Engineering a nanobody against a Campylobacter BspA family protein

The target was a BspA family leucine-rich repeat surface protein from Campylobacter.

Target sequence, possibly a single domain of the protein: MLQSDFKGLKYWDVSNVKSMTSMFEGCENFNQDLSSWDISKVKNMDFMFENCVNFNQDLSNWDTSKVDYMHKMFRNCHKLDKSIAQKWKLDQDYLF

Starting nanobody, numbered sequentially along the chain: QVQLQESGGGLVQAGGSLRLSCAASGTIFIIIGMGWYRQAPGKERELVASIRLFGYTKYADSVKGRFTISRDNAKNTVYLQMNSLKPEDTAVYYCAVADAGDYAGRDDFSYWGQGTQVTVSS

Predicted structure:
């Protein structure tokens, strides 16, 4: 995986994606704004951003109410505001 | 449906090298994960290596330092470079892929190849 692989990522059509499990796991320099993604069919986001140590994008507008699994989605996202857990009505220890 | 075509298996002397390739074709959405499994006679199928869409890799302990997984996202192709081969690496090697439109455990794969035989002689 290379940094050029992130070019244009926010414009990807993910509206039919059901799983984003570990999609960016270990991408330490990843910090792209994905707030425009249509995640309405996503069921699993376990570990999606684990070890994205520089990630700090605000995803609070995502409607995660239909997502079944988000275990450790933001583990080691040291720059991410943890208040997103409250905005999604989830335990902080579940997400982080 | 996704079809997987493996190549690169064969017979090699201990200490030698092989490179496996597996190309995915058909109706492809987003291949979020690709991997190689192997099964020796009388043993269960085991994960050898996996790679996520953006390059995160995992390896079985028995192959670390000897095998390298990589992927070419433009070609939907995964590779396994196998160096310093040992007789215990003898197995059928299976390519597997996870498509984002189907399902989603971290190491759950939706589609499997037919397998390619790797035989390492002593």

All structures and binding outcomes here were computed predictions, with no experiments behind them.

The first candidate, p.Arg106Val in CDR3, left predicted binding about the same. Arg106 had formed salt bridges with target Glu25 and Glu50, hydrogen-bonded to Ser22 and rested against Thr21 and Phe47. Valine made no lasting contact, while elsewhere in the loop binder Asp108 gained a hydrogen bond and Ala104 lost its own. The arginine apparently contributed less than its contacts suggested. The mutation was not kept.

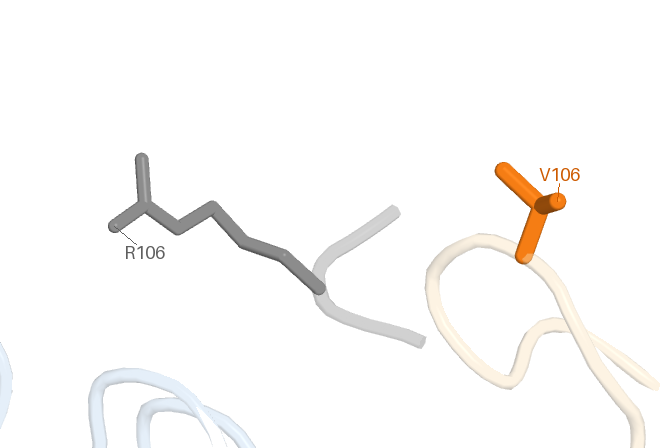
Close-up of p.Arg106Val with the old binder laid onto the new pose, the old side chain gray and the new one orange; target residues, blue in other close-ups, are too distant to be drawn. These views use one predicted model apiece and draw its polar contacts as dashes; the discussion ignores those that don't recur across predictions.

In CDR2, p.Tyr56Lys was disfavored by the calculation and discarded. The tyrosine had lain against target Glu25 and Gly26, whereas lysine only grazed Glu25. A positive charge near a glutamate did not produce a salt bridge, and the broad ring probably covered this loop better than a flexible chain could.

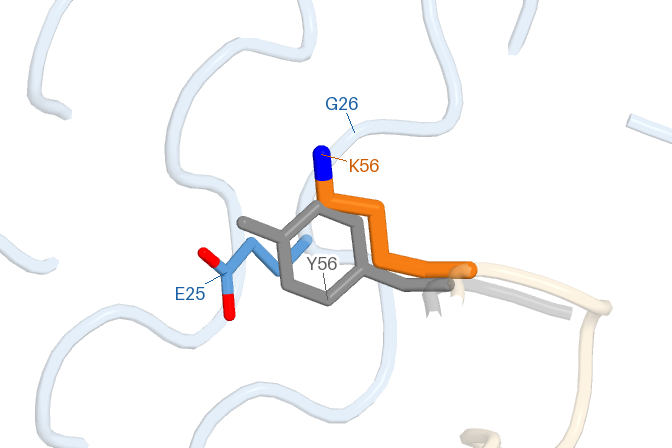
The p.Tyr56Lys site with target Glu25 and Gly26.

The CDR1 mutation p.Phe29His was predicted to be harmless but brought no gain, so Phe29 stayed. The more polar histidine gave up the packing against target Asn16 and Val17, while binder Phe54 picked up target Cys27. This suggested that the phenyl ring at position 29 added little.

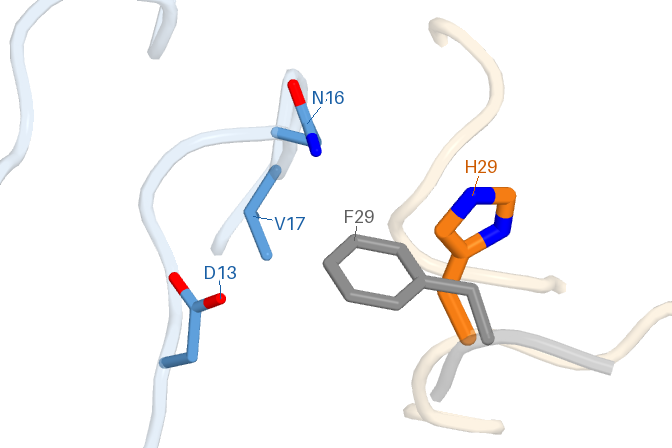
The p.Phe29His site with target Asp13, Asn16 and Val17.

With p.Ile32Phe, also in CDR1, computed binding went down. Isoleucine had only brushed target Ser19 and Met23, and phenylalanine pressed against Met20 and Met23. Closer contact was thus no guarantee of improvement, perhaps because the rigid ring fitted the space poorly. Ile32 was retained.

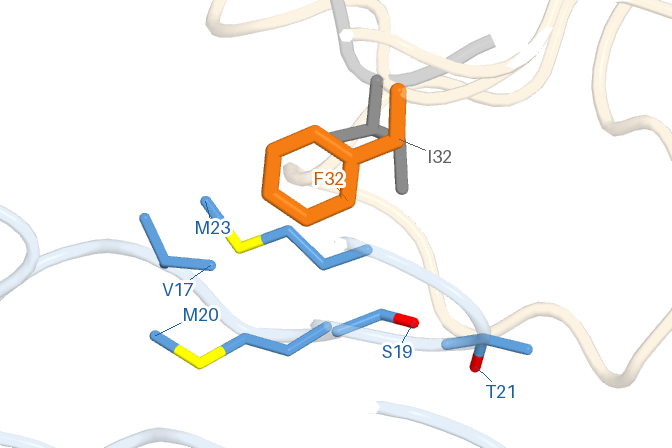
The p.Ile32Phe site with target Val17, Ser19, Met20, Thr21 and Met23.

The CDR2 candidate p.Gly55Glu was expected to reduce affinity and was dropped. Glycine had sat just within reach of target Met1, and glutamate found no stable partner. Neighboring binder Phe54 lost target Trp12 and Met23, and binder Ala100 lost its backbone hydrogen bond to target Ser19. New contacts with target Phe6 and Cys27 apparently did not compensate. Adding a side chain may have displaced the loop.

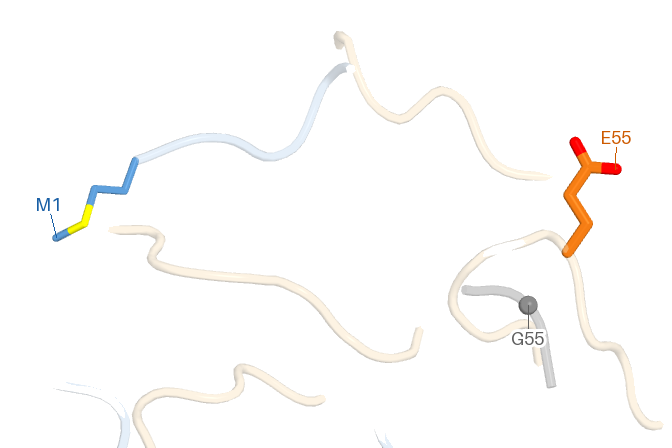
The p.Gly55Glu site with target Met1.

One position earlier, p.Phe54Ile made predicted binding far weaker and was rejected. Phe54 had nestled among target Met1, Asp5, Phe6, Trp12, Met23 and Phe24, a largely hydrophobic patch rich in aromatic rings. The variant could not be placed reliably on the target. Isoleucine is also hydrophobic, so the size and flat shape of the ring probably mattered.

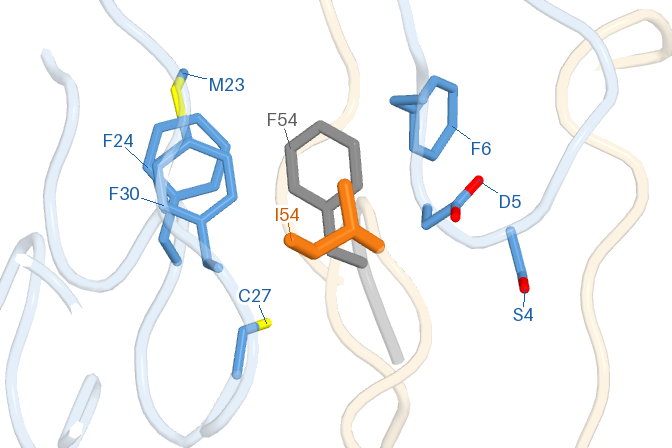
The p.Phe54Ile site with target residues including Phe6, Met23 and Phe24.

In CDR3, p.Gly101Asp made little difference to computed binding and was not adopted. Glycine had skimmed target Asn16 and Lys18. Aspartate kept only a faint contact with Lys18, forming no salt bridge despite their opposite charges.

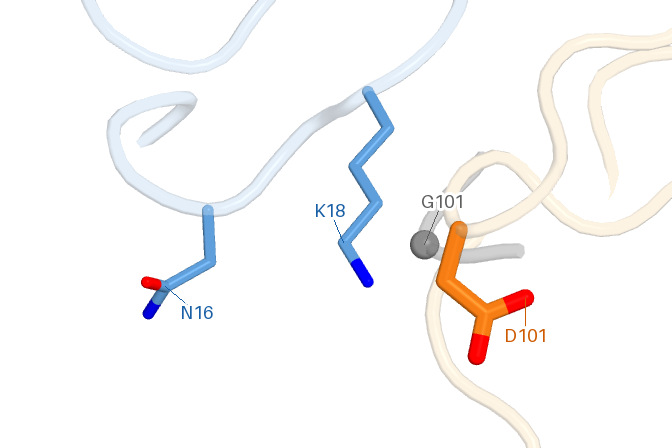
The p.Gly101Asp site with target Asn16 and Lys18.

The candidate p.Phe29Ala was neutral in the calculation and was set aside. Cutting the side chain back to a methyl group removed its contacts with target Asn16 and Val17. As with histidine, the ring appeared dispensable.

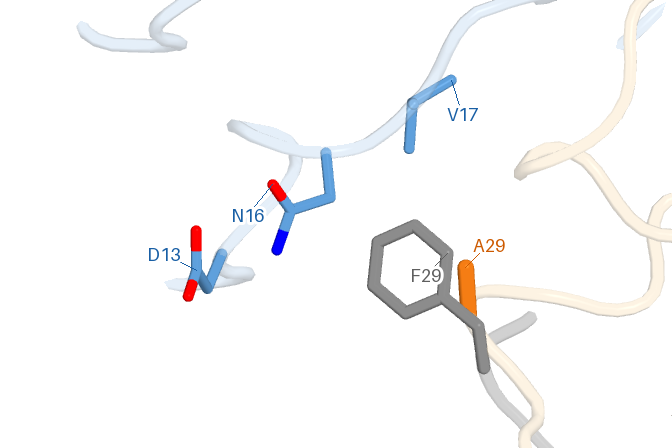
The p.Phe29Ala site with target Asp13, Asn16 and Val17.

The CDR3 mutation p.Ala100Val was predicted to be harmful. Alanine had rested on target Val17 while its backbone hydrogen-bonded to the backbone of target Lys18 and Ser19. No dependable model of the valine complex emerged. Backbone pairing requires a close approach, which a branched side chain may have obstructed. Ala100 stayed.

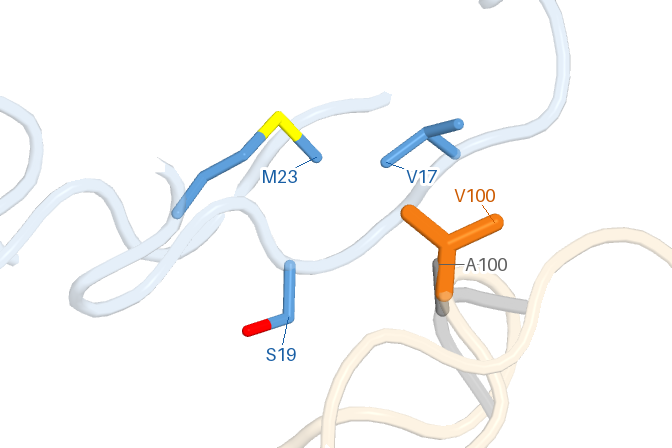
The p.Ala100Val variant laid onto the earlier design's pose, with target Val17, Ser19 and Met23.

Farther along CDR3, p.Gly105His lowered computed binding and was discarded. A glancing contact with target Thr21 gave way to packing against target Tyr69. The contacts did not explain the decline, although the loop may have needed the backbone freedom of glycine.

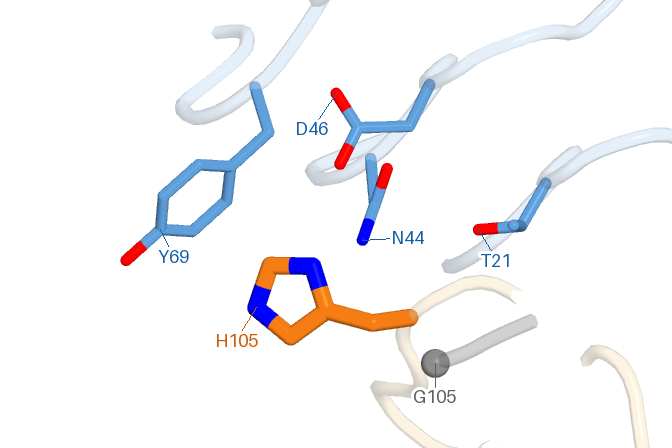
The p.Gly105His site with target Thr21, Asn44, Asp46 and Tyr69.

With p.Asp102Asn in the same loop, predicted binding was essentially unchanged. The neutral amide lost a marginal contact with target Lys18, while binder Ile32 settled against target Met20 and Met23. The charge seemed unimportant in this setting, and the starting nanobody remained the best design so far.

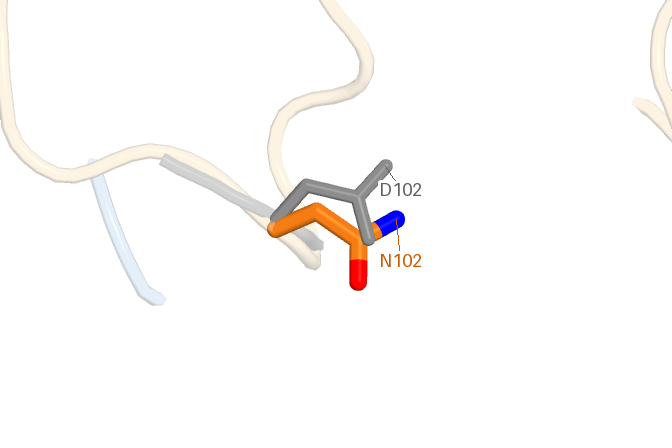
The p.Asp102Asn site, with no target residue close enough to be drawn.

The CDR1 candidate p.Phe29Leu was strongly favored by the calculation and became the best design so far. Leucine preserved the packing on target Asn16 and Val17 that histidine and alanine had lost. In CDR2, binder Phe54 now also lay against target Gln3, and their backbones formed a hydrogen bond. A smaller hydrophobic side chain that still reached the target may have let the neighboring loop seat better.

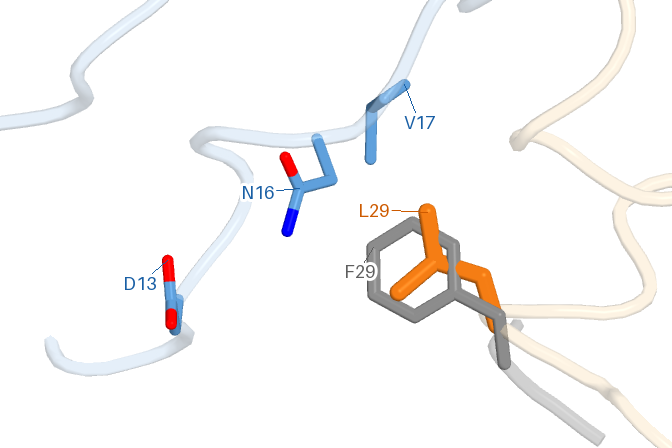
The p.Phe29Leu site with target Asp13, Asn16 and Val17.

Added to the Leu29 design, p.Phe54Asn sent computed binding sharply down and was rejected. Asparagine kept the backbone bond to target Gln3 and hydrogen-bonded to the backbone of target Ser22 and Glu25, but the packing on Gln3, Phe6, Trp12, Met23 and Phe24 disappeared. Polar bonds apparently could not replace an aromatic ring in this patch.

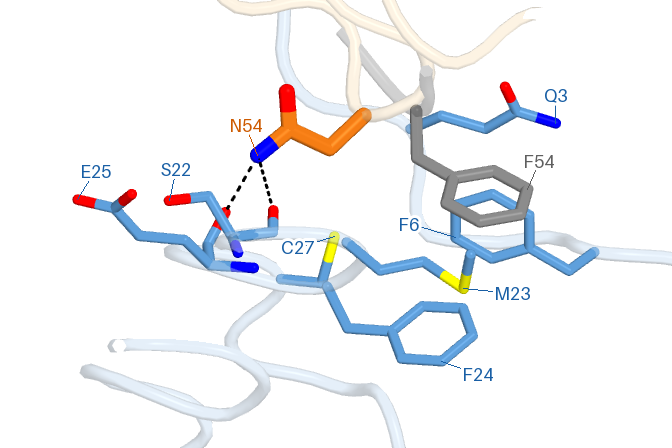
The p.Phe54Asn site with target residues including Gln3, Phe6, Ser22 and Glu25.

When p.Asp102Asn was tried in the Leu29 design, predicted binding was weaker, and Asp102 was kept. Both side chains only brushed target Lys18 and Ser19, but binder Phe54 lost its packing and backbone bond with target Gln3. The starting design had lacked those contacts, which could explain why the same mutation had been neutral there.

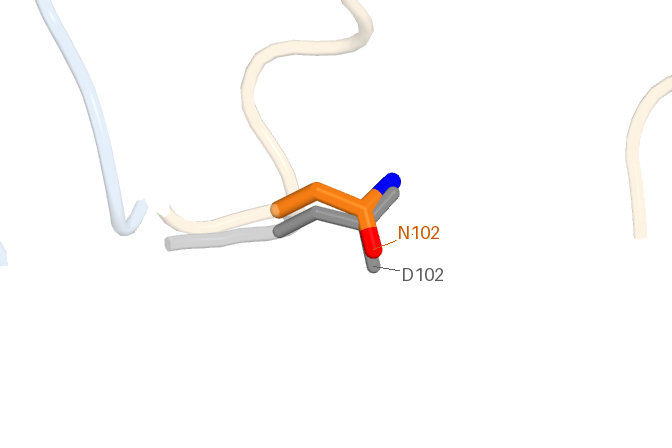
The p.Asp102Asn site in the Leu29 design, with no target residue near enough to be drawn.

The CDR2 mutation p.Arg52Met was predicted to be harmless, with no advantage, and was not carried forward. Arginine had hydrogen-bonded to the backbone of target Thr21 and leaned on Ser22. Methionine lay against both, and may have made up in packing for the missing bond. Binder Ile32 shifted from target Ser19 to Met23, and binder Ala104 lost its bond to target Thr21.

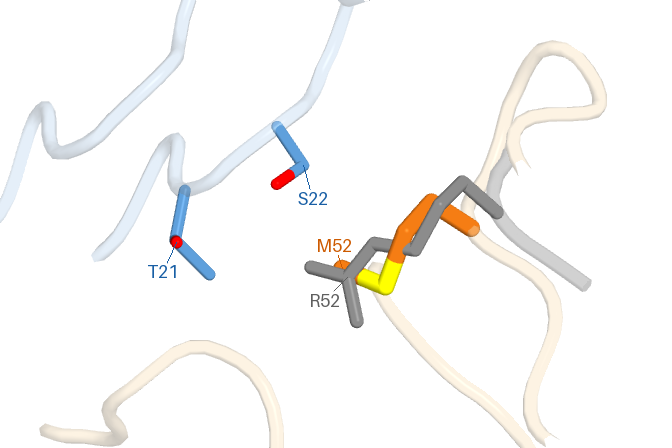
The p.Arg52Met site with target Thr21 and Ser22.

In CDR3, p.Gly101Thr was expected to reduce affinity greatly and was dropped. Like glycine, threonine made only faint contacts around target Asn16 and Lys18, now including Val17. However, binder Leu29 lost its hold on target Asn16 and Val17, and binder Ile32 moved from target Ser19 to Met20 and Met23. Threonine branches close to the backbone and may have crowded out the leucine. The tolerated aspartate lacked that branch and had been tested alongside the dispensable Phe29.

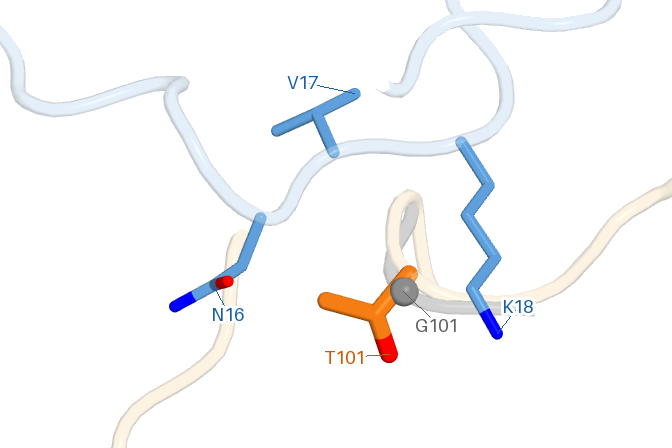
The p.Gly101Thr site with target Asn16, Val17 and Lys18.

The CDR3 candidate p.Arg106Ser was predicted to be helpful and was kept. Serine gave up the salt bridges to target Glu25 and Glu50 and the contact with Phe47, resting instead on target Tyr69. Binder Lys58 took over the pairing with Glu25, and binder Tyr103 and Ile32 gained packing on target Asp68 and Met20, respectively, although binder Ala104 lost its backbone hydrogen bonds. Valine had brought no gain, so a small polar residue may have suited this rearrangement better, but the two were tested in different backgrounds.

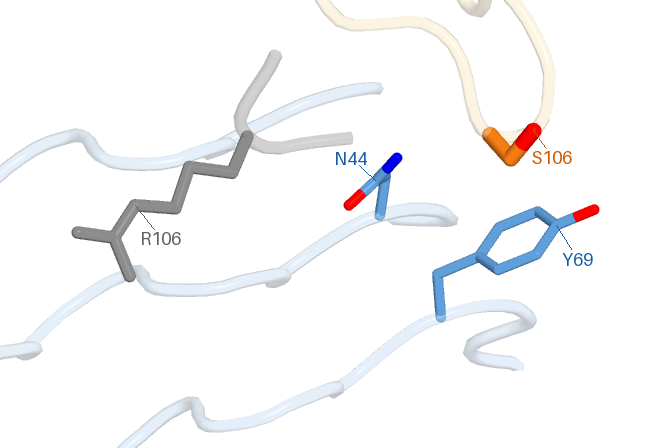
The p.Arg106Ser site with target Asn44 and Tyr69, the old binder laid onto the new pose.

The best design overall was p.Phe29Leu + p.Arg106Ser, with a confidently modelled interface and far stronger predicted binding than the starting nanobody.

Its sequence was: QVQLQESGGGLVQAGGSLRLSCAASGTILIIIGMGWYRQAPGKERELVASIRLFGYTKYADSVKGRFTISRDNAKNTVYLQMNSLKPEDTAVYYCAVADAGDYAGSDDFSYWGQGTQVTVSS

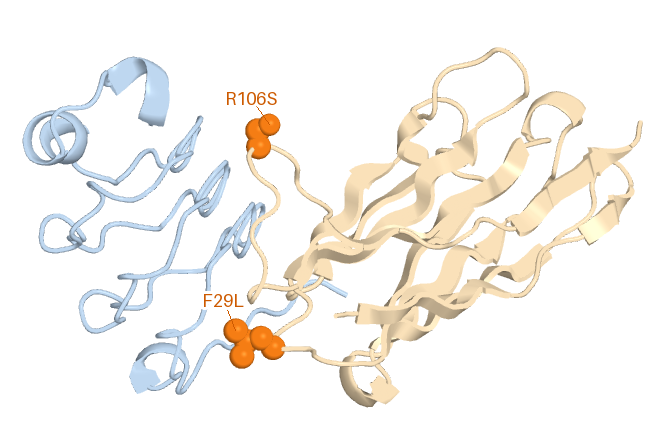
The whole final complex, with the target pale blue, the binder pale orange and the side chains changed by p.Phe29Leu + p.Arg106Ser as orange spheres.

Taken together, the predictions favored an aromatic anchor at binder position 54, set against target Phe6, Trp12, Met23 and Phe24 and backbone-bonded to Gln3. Around it, binder Ile30 and Leu53, neither of them varied, covered target Trp12, and Tyr56 was preferred to lysine over target Glu25 and Gly26. Position 29 did best with a medium-sized aliphatic side chain on target Asn16 and Val17. In CDR3, the calculation favored small residues: alanine at 100 for backbone pairing with target Lys18 and Ser19, glycine at 105, and serine at 106 beside target Tyr69, with binder Lys58 and Tyr103 engaging target Glu25 and Asp68. Position 52 accepted either arginine or methionine.

The predictions argued against removing the rings at binder positions 54 and 56, adding bulk at 32, 55 or 105, placing side chains that branch near the backbone at 100 or 101, and neutralizing Asp102 once Leu29 was present. On this surface, they favored side chains that fitted without disturbing their neighbors over those that merely added size or charge.